# Nanobody changes against an HTH LytTR-type domain

The target was an HTH LytTR-type domain-containing protein from a bioreactor metagenome.

Target sequence: MAKIITTDNENFFMDSSLEDLYLQLEPTEFFRANRQYIVAHKAIKDISIWFGSKLSINLLVPVPEKMIVSKARVAEFKTWYMKM

Starting nanobody, numbered sequentially along the chain: EVQLLESGGGLVQAGDSLRLSCAASGRTSSLLLMGWFRQAPGKEREFVAAIESLEGIPYYADSVKGRFTISRDNAKNTVYLQMNSLKPEDTAIYYCAAAESFNPRLYDREERYNYWGQGTQVTVSS

Predicted starting complex, target first:
Amino acid sequence: MAKIITTDNENFFMDSSLEDLYLQLEPTEFFRANRQYIVAHKAIKDISIWFGSKLSINLLVPVPEKMIVSKARVAEFKTWYMKM
Amino acid sequence: EVQLLESGGGLVQAGDSLRLSCAASGRTSSLLLMGWFRQAPGKEREFVAAIESLEGIPYYADSVKGRFTISRDNAKNTVYLQMNSLKPEDTAIYYCAAAESFNPRLYDREERYNYWGQGTQVTVSS
């Protein structure tokens, strides 16, 4: 079961796993940030430096936890985020 | 905090070149975007160029593409604006600006920049 949070802060639920859902999404528009989150490019307000050579993804809507891109995934995320 | 110090402004003739420098000091490791805005007399401040520190991708206003080149020396925390083929229309006060956050679609929005220099005058005579 997956939860969708929209840019106007509405919640919807789907019976798909995040893994299965991600396979169906446009890779230029969505990024699998971690096992618990897929983020849409348009939902990102901006990014900031996080300690330990990591990045913080700052979102347009509130989420329960700070979304951090791990050091190991920073290169992949940068390539995706910068493409537009 | 971060402080920005511009240098390299001056009076030149049309067709000449000029190189501006902006040295950043303080807590510079948080900066993701550095760039230049300019303000001509009687006009609003406008975006000129910026460079982001993740991939080193430069961004330019249409009015300066092909004539201006922005670059960064990471070791010195300094950005440069090489201005070639200068025109009288380039006359302005040039402000260095820096930001701690980055969005590749909003690099030209001055409200996204956290720190600003005092500006350096560039005057291009006919």
């Amino acid at each position: 079961m997956a939860k969708i949070i929209t840019t106007d802060n509405e919640n919807f639920f789907m019976d798909s796993s995040l893994e299965d859902l991600y396979l169906q999404l446009e890779p230029t528009e969505f990024f699998r940030a971690n096992r618990q989150y897929i983020v849409a490019h348009k939902a990102i307000k901006d990014i900031s430096i996080w300690f330990g050579s990591k990045l913080s993804i700052n979102l347009l809507v509130p989420v329960p936890e700070k979304m951090i891109v791990s050091k190991a995934r920073v290169a992949e995320f940068k390539t995706w985020y910068m493409k537009m | 905090e971060v402080q920005l110090l511009e240098s390299g402004g001056g009076l030149v003739q049309a067709g000449d070149s000029l190189r501006l420098s902006c040295a950043a000091s303080g807590r510079t490791s948080s900066l993701l975007l550095m760039g230049w805005f300019r303000q001509a007399p009687g006009k609003e401040r406008e975006f000129v160029a910026a460079i982001e520190s993740l991939e080193g991708i430069p961004y330019y206003a249409d009015s300066v593409k092909g004539r201006f080149t922005i670059s960064r020396d990471n070791a010195k925390n300094t950005v440069y604006l090489q201005m070639n083929s200068l025109k009288p229309e380039d006359t302005a006060i040039y402000y260095c600006a820096a930001a701690e956050s980055f969005n590749p679609r909003l690099y030209d929005r001055e409200e996204r920049y956290n720190y600003w220099g005092q500006g350096t005058q560039v005057t291009v005579s006919s």

All structures and binding effects described here were computed, and none were measured.

## Round 1: P104V

The binder's CDR3 residue P104 rested against target Y81. Predicted affinity increased with valine, and this design became the reference. V104 added packing against target M82 and M84 and a backbone hydrogen bond to Y81, while binder F102 lost its own. Unlike proline, valine has a backbone NH to donate, which may explain the gain.

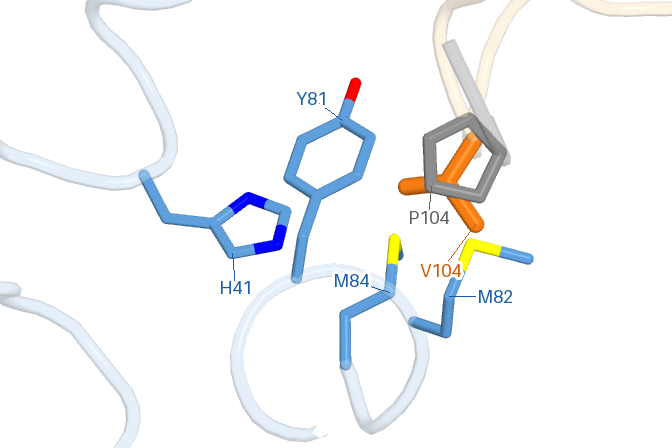
P104V with target H41, Y81, M82 and M84 (old side chain gray, new orange, target blue). Each close-up shows one of several predicted models, with close polar atoms joined by dashes; the text follows the consensus of the predictions, so the two can differ.

## Round 2: R112N

In CDR3, R112 formed a salt bridge with target D46 and hydrogen-bonded to the target's K45 backbone. The change was predicted to impair binding. Short, neutral asparagine held no lasting contact, and binder S101 and N103 also lost hydrogen bonds, suggesting that this version of the loop had loosened.

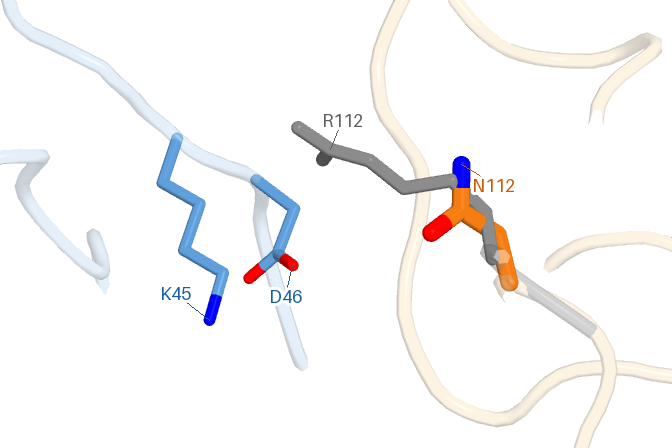
R112N beside target K45 and D46.

## Round 3: R105V + R112Y

CDR3's R105 hydrogen-bonded to target H41 and lay against it and M84, while R112 held target K45 and D46. The pair scored far below the reference. No reliable binding geometry emerged, and either arginine's removal could have been responsible.

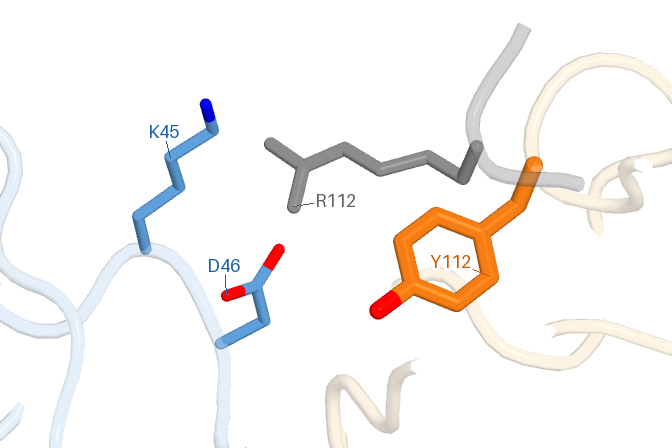
R112Y beside target K45 and D46.

## Round 4: E100Y

E100 in CDR3 only grazed the target's I47–I49 strand. Predicted affinity was essentially unchanged, and the reference stayed. Tyrosine made equally little contact, so this position probably contributed little directly.

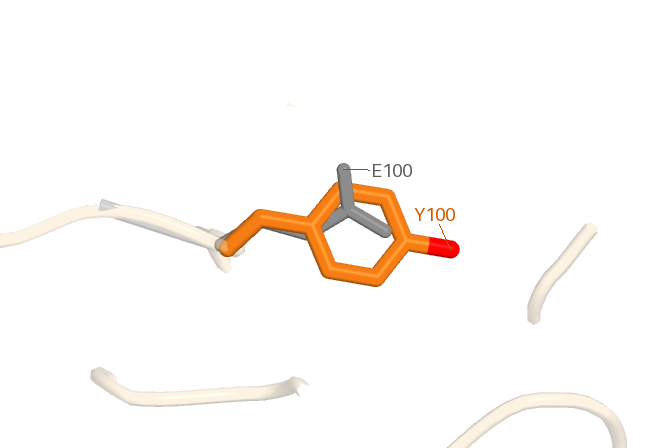
E100Y, with no target residue near enough to draw.

## Round 5: L32P

CDR1's L32 lay across target I47, S48 and I49. Proline was expected to hurt binding severely. It reached only I49, and binder N103 and V104 lost contacts too. Its short side chain and constrained backbone probably covered the strand poorly and disturbed neighboring CDR3.

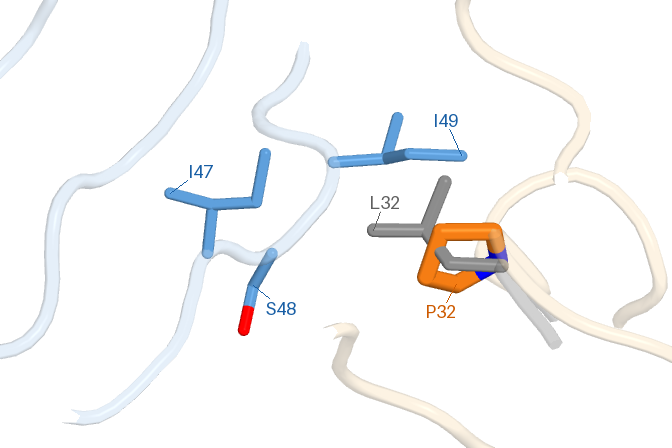
L32P against target I47, S48 and I49.

## Round 6: F102K + R105L

CDR3's F102 paired backbone to backbone with target I47 and packed against Y81 and M82, while R105 engaged target H41 and M84. Predicted affinity decreased sharply, and the complex could not be modelled reliably. Placing a charge on a hydrophobic patch and removing the H41 hydrogen bond were both plausible causes.

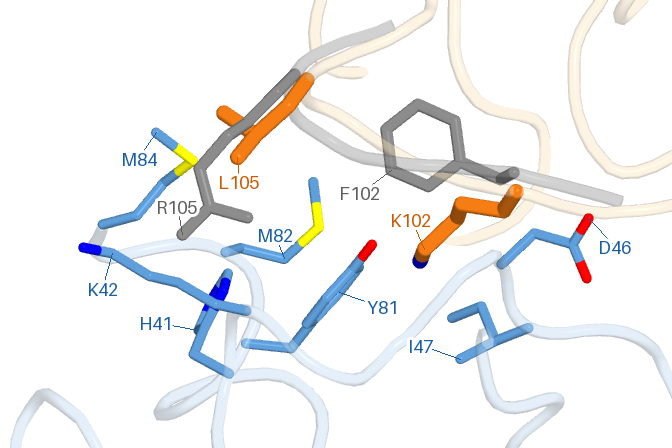
F102K + R105L overlaid on the earlier pose, with target residues including H41, I47, Y81 and M82.

## Round 7: E55G + S101T + V104I

Binder E55, in CDR2, skimmed target K78, T79 and M82. In CDR3, S101 hydrogen-bonded to target D46, and V104 contacted Y81, M82 and M84. The combination scored below the reference. I104 kept valine's contacts, but G55 had no steady partner and T101 lost the hydrogen bond. Their separate effects remained unresolved.

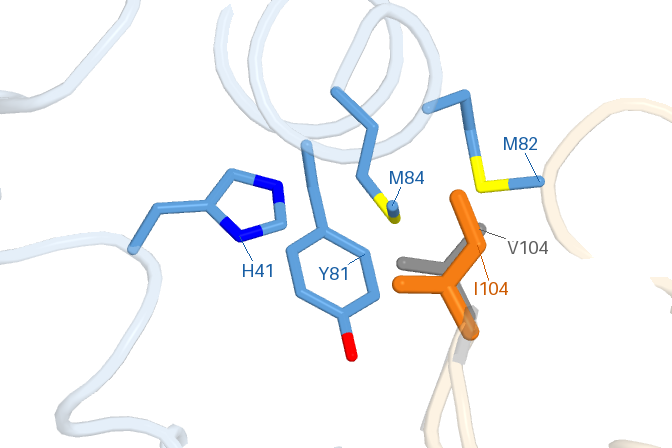
V104I among target H41, Y81, M82 and M84.

## Round 8: E52D + N103S

CDR2's E52 touched target M82, while CDR3's N103 packed against D46 and hydrogen-bonded to the target backbone at I44 and K45. The pair was predicted to improve binding and became the reference. D52 kept M82, and S103 kept K45 and D46. Binder L54 and E55 now reached M82, and R105 bonded to the H41 backbone, although some contacts disappeared, including the S101 hydrogen bond. The shorter side chains may have let the loops settle closer.

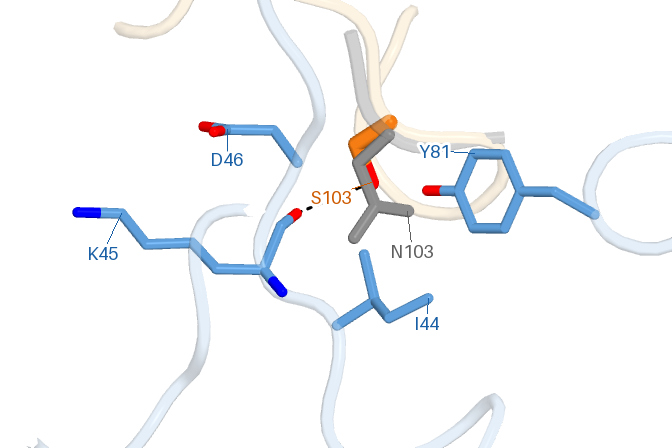
N103S with target I44, K45, D46 and Y81.

## Round 9: S30Y + L54W + R105Y

CDR1's S30 brushed target I49. CDR2's L54 packed against target I47, K78 and M82, with a backbone hydrogen bond to K78, and R105 bonded to H41's side chain and backbone. These changes were expected to hurt. The rings added packing against target I49, L55 and K42, but the K78 and H41 backbone bonds vanished, perhaps because the extra bulk shifted the loops.

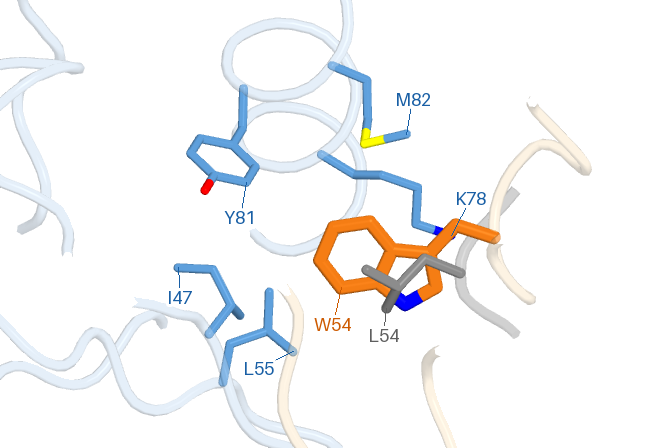
L54W among target I47, L55, K78, Y81 and M82.

## Round 10: L32F + F102Y

Binder L32 covered target I47–I49, and F102 joined the I47 backbone while resting on Y81 and M82. The variant scored well below the reference. F32 added packing against M82 and Y102 against I47, but binder L54 lost both of those partners and its K78 hydrogen bond. The larger residues may have crowded it out.

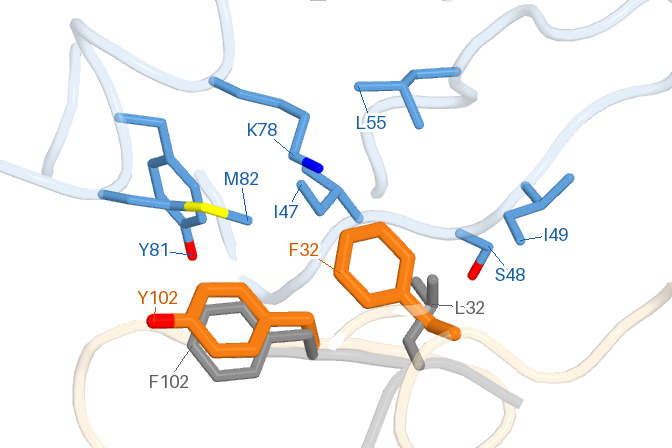
L32F + F102Y with target residues including I47, I49, K78, Y81 and M82.

## Round 11: E55M + E100L + R112E

In the reference, binder E55 made a salt bridge with target K78 and touched M82, and E100 remained peripheral. R112 bridged to target D46 but sat near the positive K45. Predicted affinity increased, and all three changes were carried forward. M55 packed against K78 and M82, plausibly a good hydrophobic match for the lysine stem and methionine. L100 stayed peripheral, while E112 lay near the like-charged D46, so its contacts did not explain the gain. No change could be credited alone.

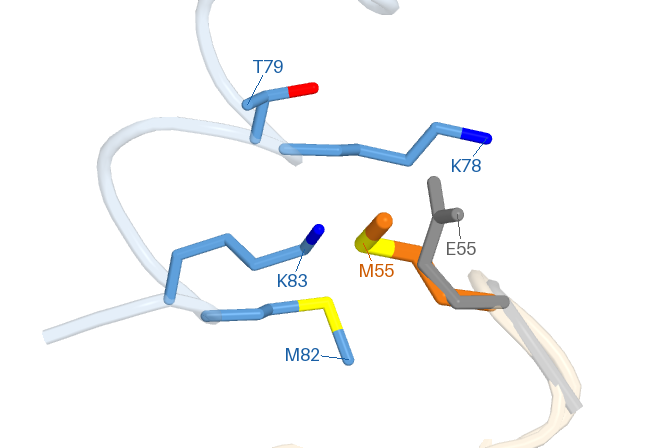
E55M beside target K78, T79, M82 and K83.

## Round 12: L32Y + S101M

Binder L32 now rested on target S48 and I49, and S101 on D46. The pair was predicted to impair binding greatly. No dependable complex resulted, possibly because one or both larger side chains could not fit along the strand.

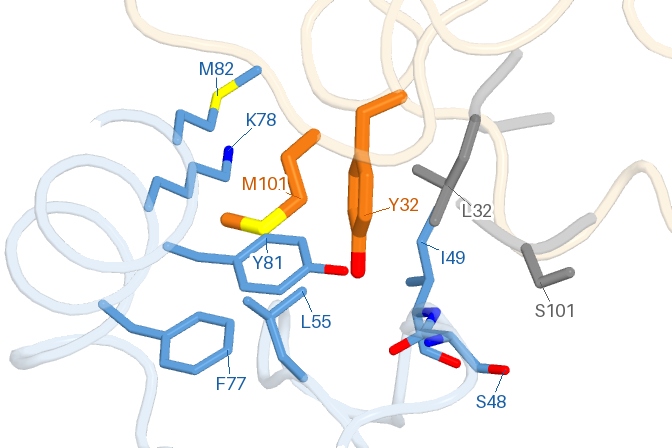
L32Y + S101M with target residues including S48, I49, Y81 and M82.

## Round 13: L100I + R105L

Binder L100 scarcely reached target I47–I49, whereas R105 hydrogen-bonded to H41 and packed against H41 and K42. Predicted affinity decreased steeply. I100 remained marginal, and L105 merely grazed target I44. Losing the H41 bonds seemed the likelier cause, since leucine's side chain cannot form them.

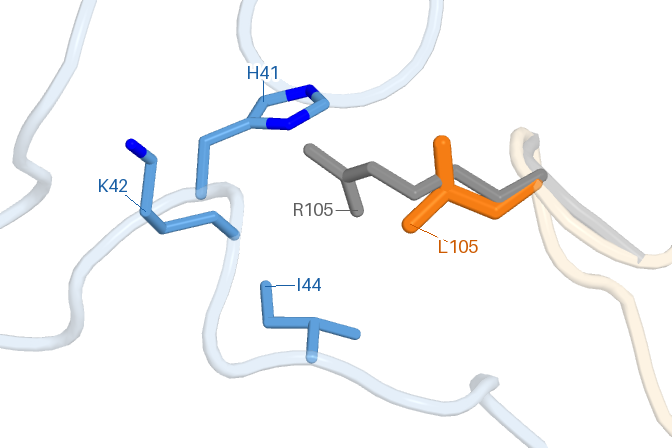
R105L near target H41, K42 and I44.

## Round 14: D52L + V104T

Binder D52 touched target M82, and V104 packed against Y81 and M82 while its backbone bonded to Y81. This variant fell far below the reference in the predictions. With no trustworthy geometry, the cause stayed open: threonine brought a hydroxyl to a hydrophobic contact, and leucine removed a charge that may have supported CDR2.

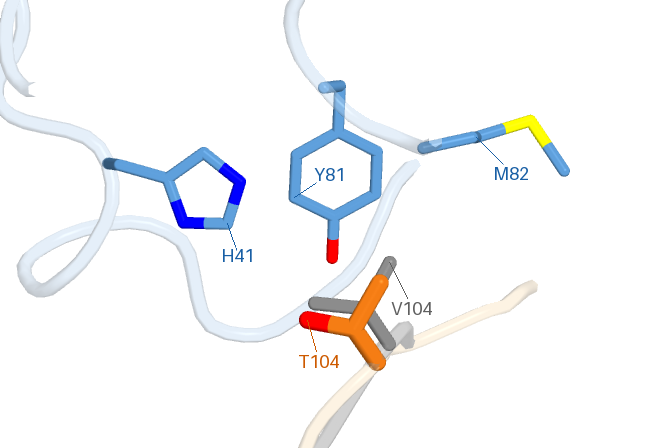
V104T overlaid on the earlier pose, with target H41, Y81 and M82.

## Round 15: S30T + L32V + F102R

Binder S30 skimmed target I49, L32 covered S48 and I49, and F102 engaged I47, Y81 and M82. Together the changes were expected to hurt badly. The binder found no convincing placement. As in round 6, a positive charge had replaced the central phenylalanine, a likely but unisolated cause.

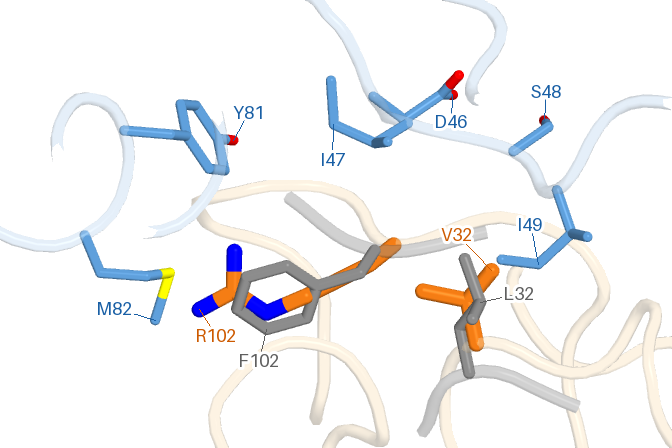
L32V + F102R with target D46–I49, Y81 and M82.

## Round 16: I57V + R105L

CDR2's I57 packed against target M82, and R105 held H41 and K42. A large decrease in predicted affinity followed. V57 kept its contact while L105 had no stable partner, again pointing toward the missing arginine.

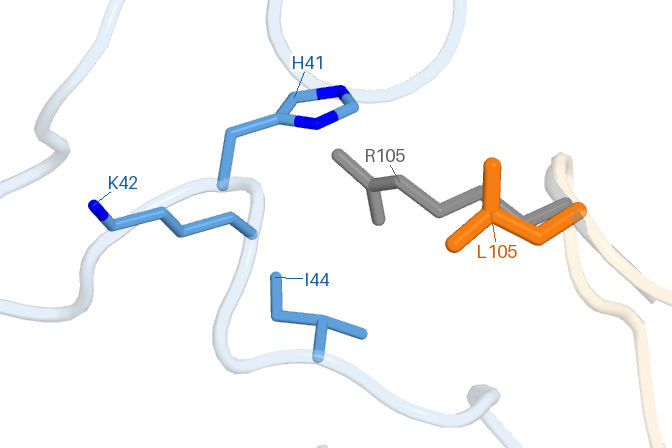
R105L alongside target H41, K42 and I44.

## Round 17: S103K

Binder S103 hydrogen-bonded to the target's K45 backbone and packed against D46. Lysine was predicted to impair binding severely, and no reliable complex was obtained. Despite the acidic D46 nearby, its long side chain probably did not fit, and target K45 may have repelled it.

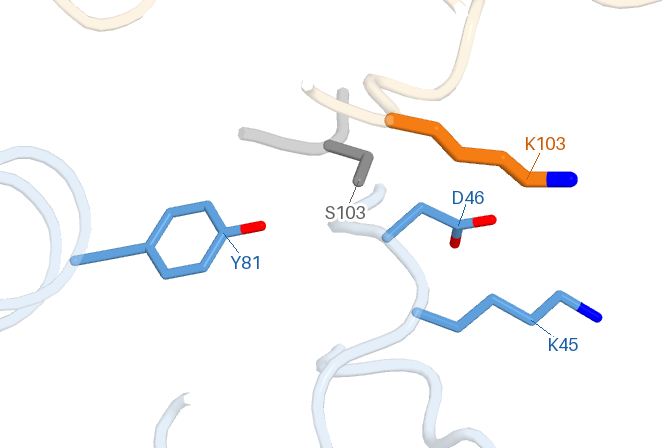
S103K near target K45, D46 and Y81.

## Round 18: L54I + F102Y + L106I

Binder L54 and F102 both engaged target I47 and M82, with L54 also bonded to K78, and CDR3's L106 brushed K45. The combination scored far below the reference. I106 packed against K45 and Y102 against I47, but I54 lost I47 and the K78 hydrogen bond. The resemblance to round 10 suggested that tyrosine disturbed position 54, though it was never tested alone.

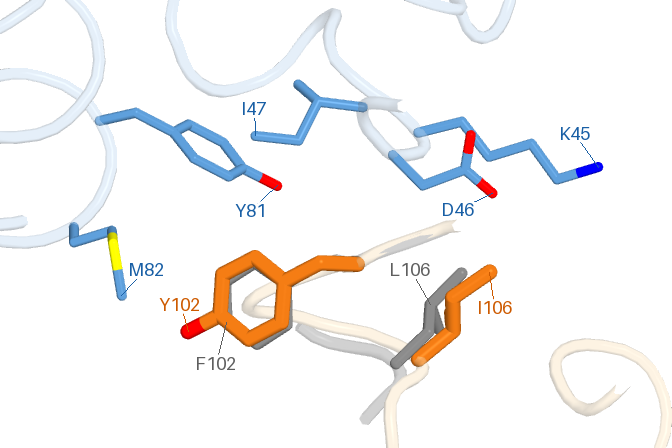
F102Y + L106I with target K45, D46, I47, Y81 and M82.

## What the predictions favor

The best design came from round 11 and carried E52D + E55M + E100L + N103S + P104V + R112E. It scored far above the start, and its interface was modelled with confidence.

Final sequence: EVQLLESGGGLVQAGDSLRLSCAASGRTSSLLLMGWFRQAPGKEREFVAAIDSLMGIPYYADSVKGRFTISRDNAKNTVYLQMNSLKPEDTAIYYCAAALSFSVRLYDREEEYNYWGQGTQVTVSS

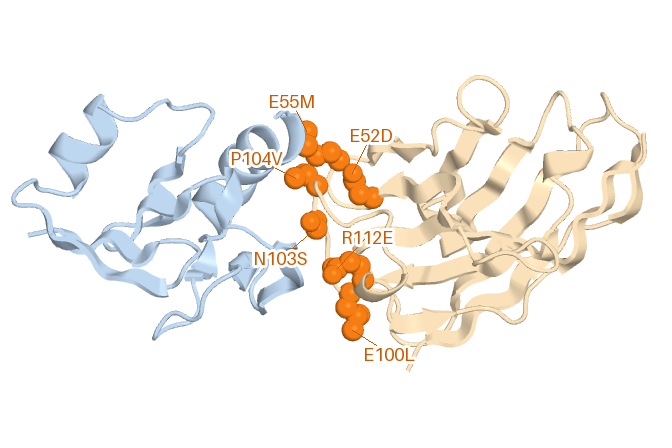
The final complex, with target pale blue, binder pale orange and changed side chains as orange spheres.

The predictions favored a binder that gripped the target's K45–I49 strand and covered the helical patch of K78, Y81 and M82. On the strand, that meant leucine at binder position 32, the backbone pairing of F102 with I47, and small polar residues at 101 and 103. On the patch, it meant hydrophobic side chains at binder 54, 55, 57, 102 and 104, a short acidic residue at 52, and backbone hydrogen bonds from L54 to K78 and V104 to Y81. Arginine at 105 anchored target H41, and every variant that replaced it scored lower. Position 100 was permissive, and the salt bridge from 112 was dispensable in the final combination.

The clearest things to avoid were proline at 32 or 104 and lysine at 103. With less certainty, because the changes came in groups, the predictions also disfavored a positive charge or tyrosine at 102 and aromatic rings at 32 or 54. Extra packing repeatedly failed to raise predicted affinity when backbone hydrogen bonds were lost along the way.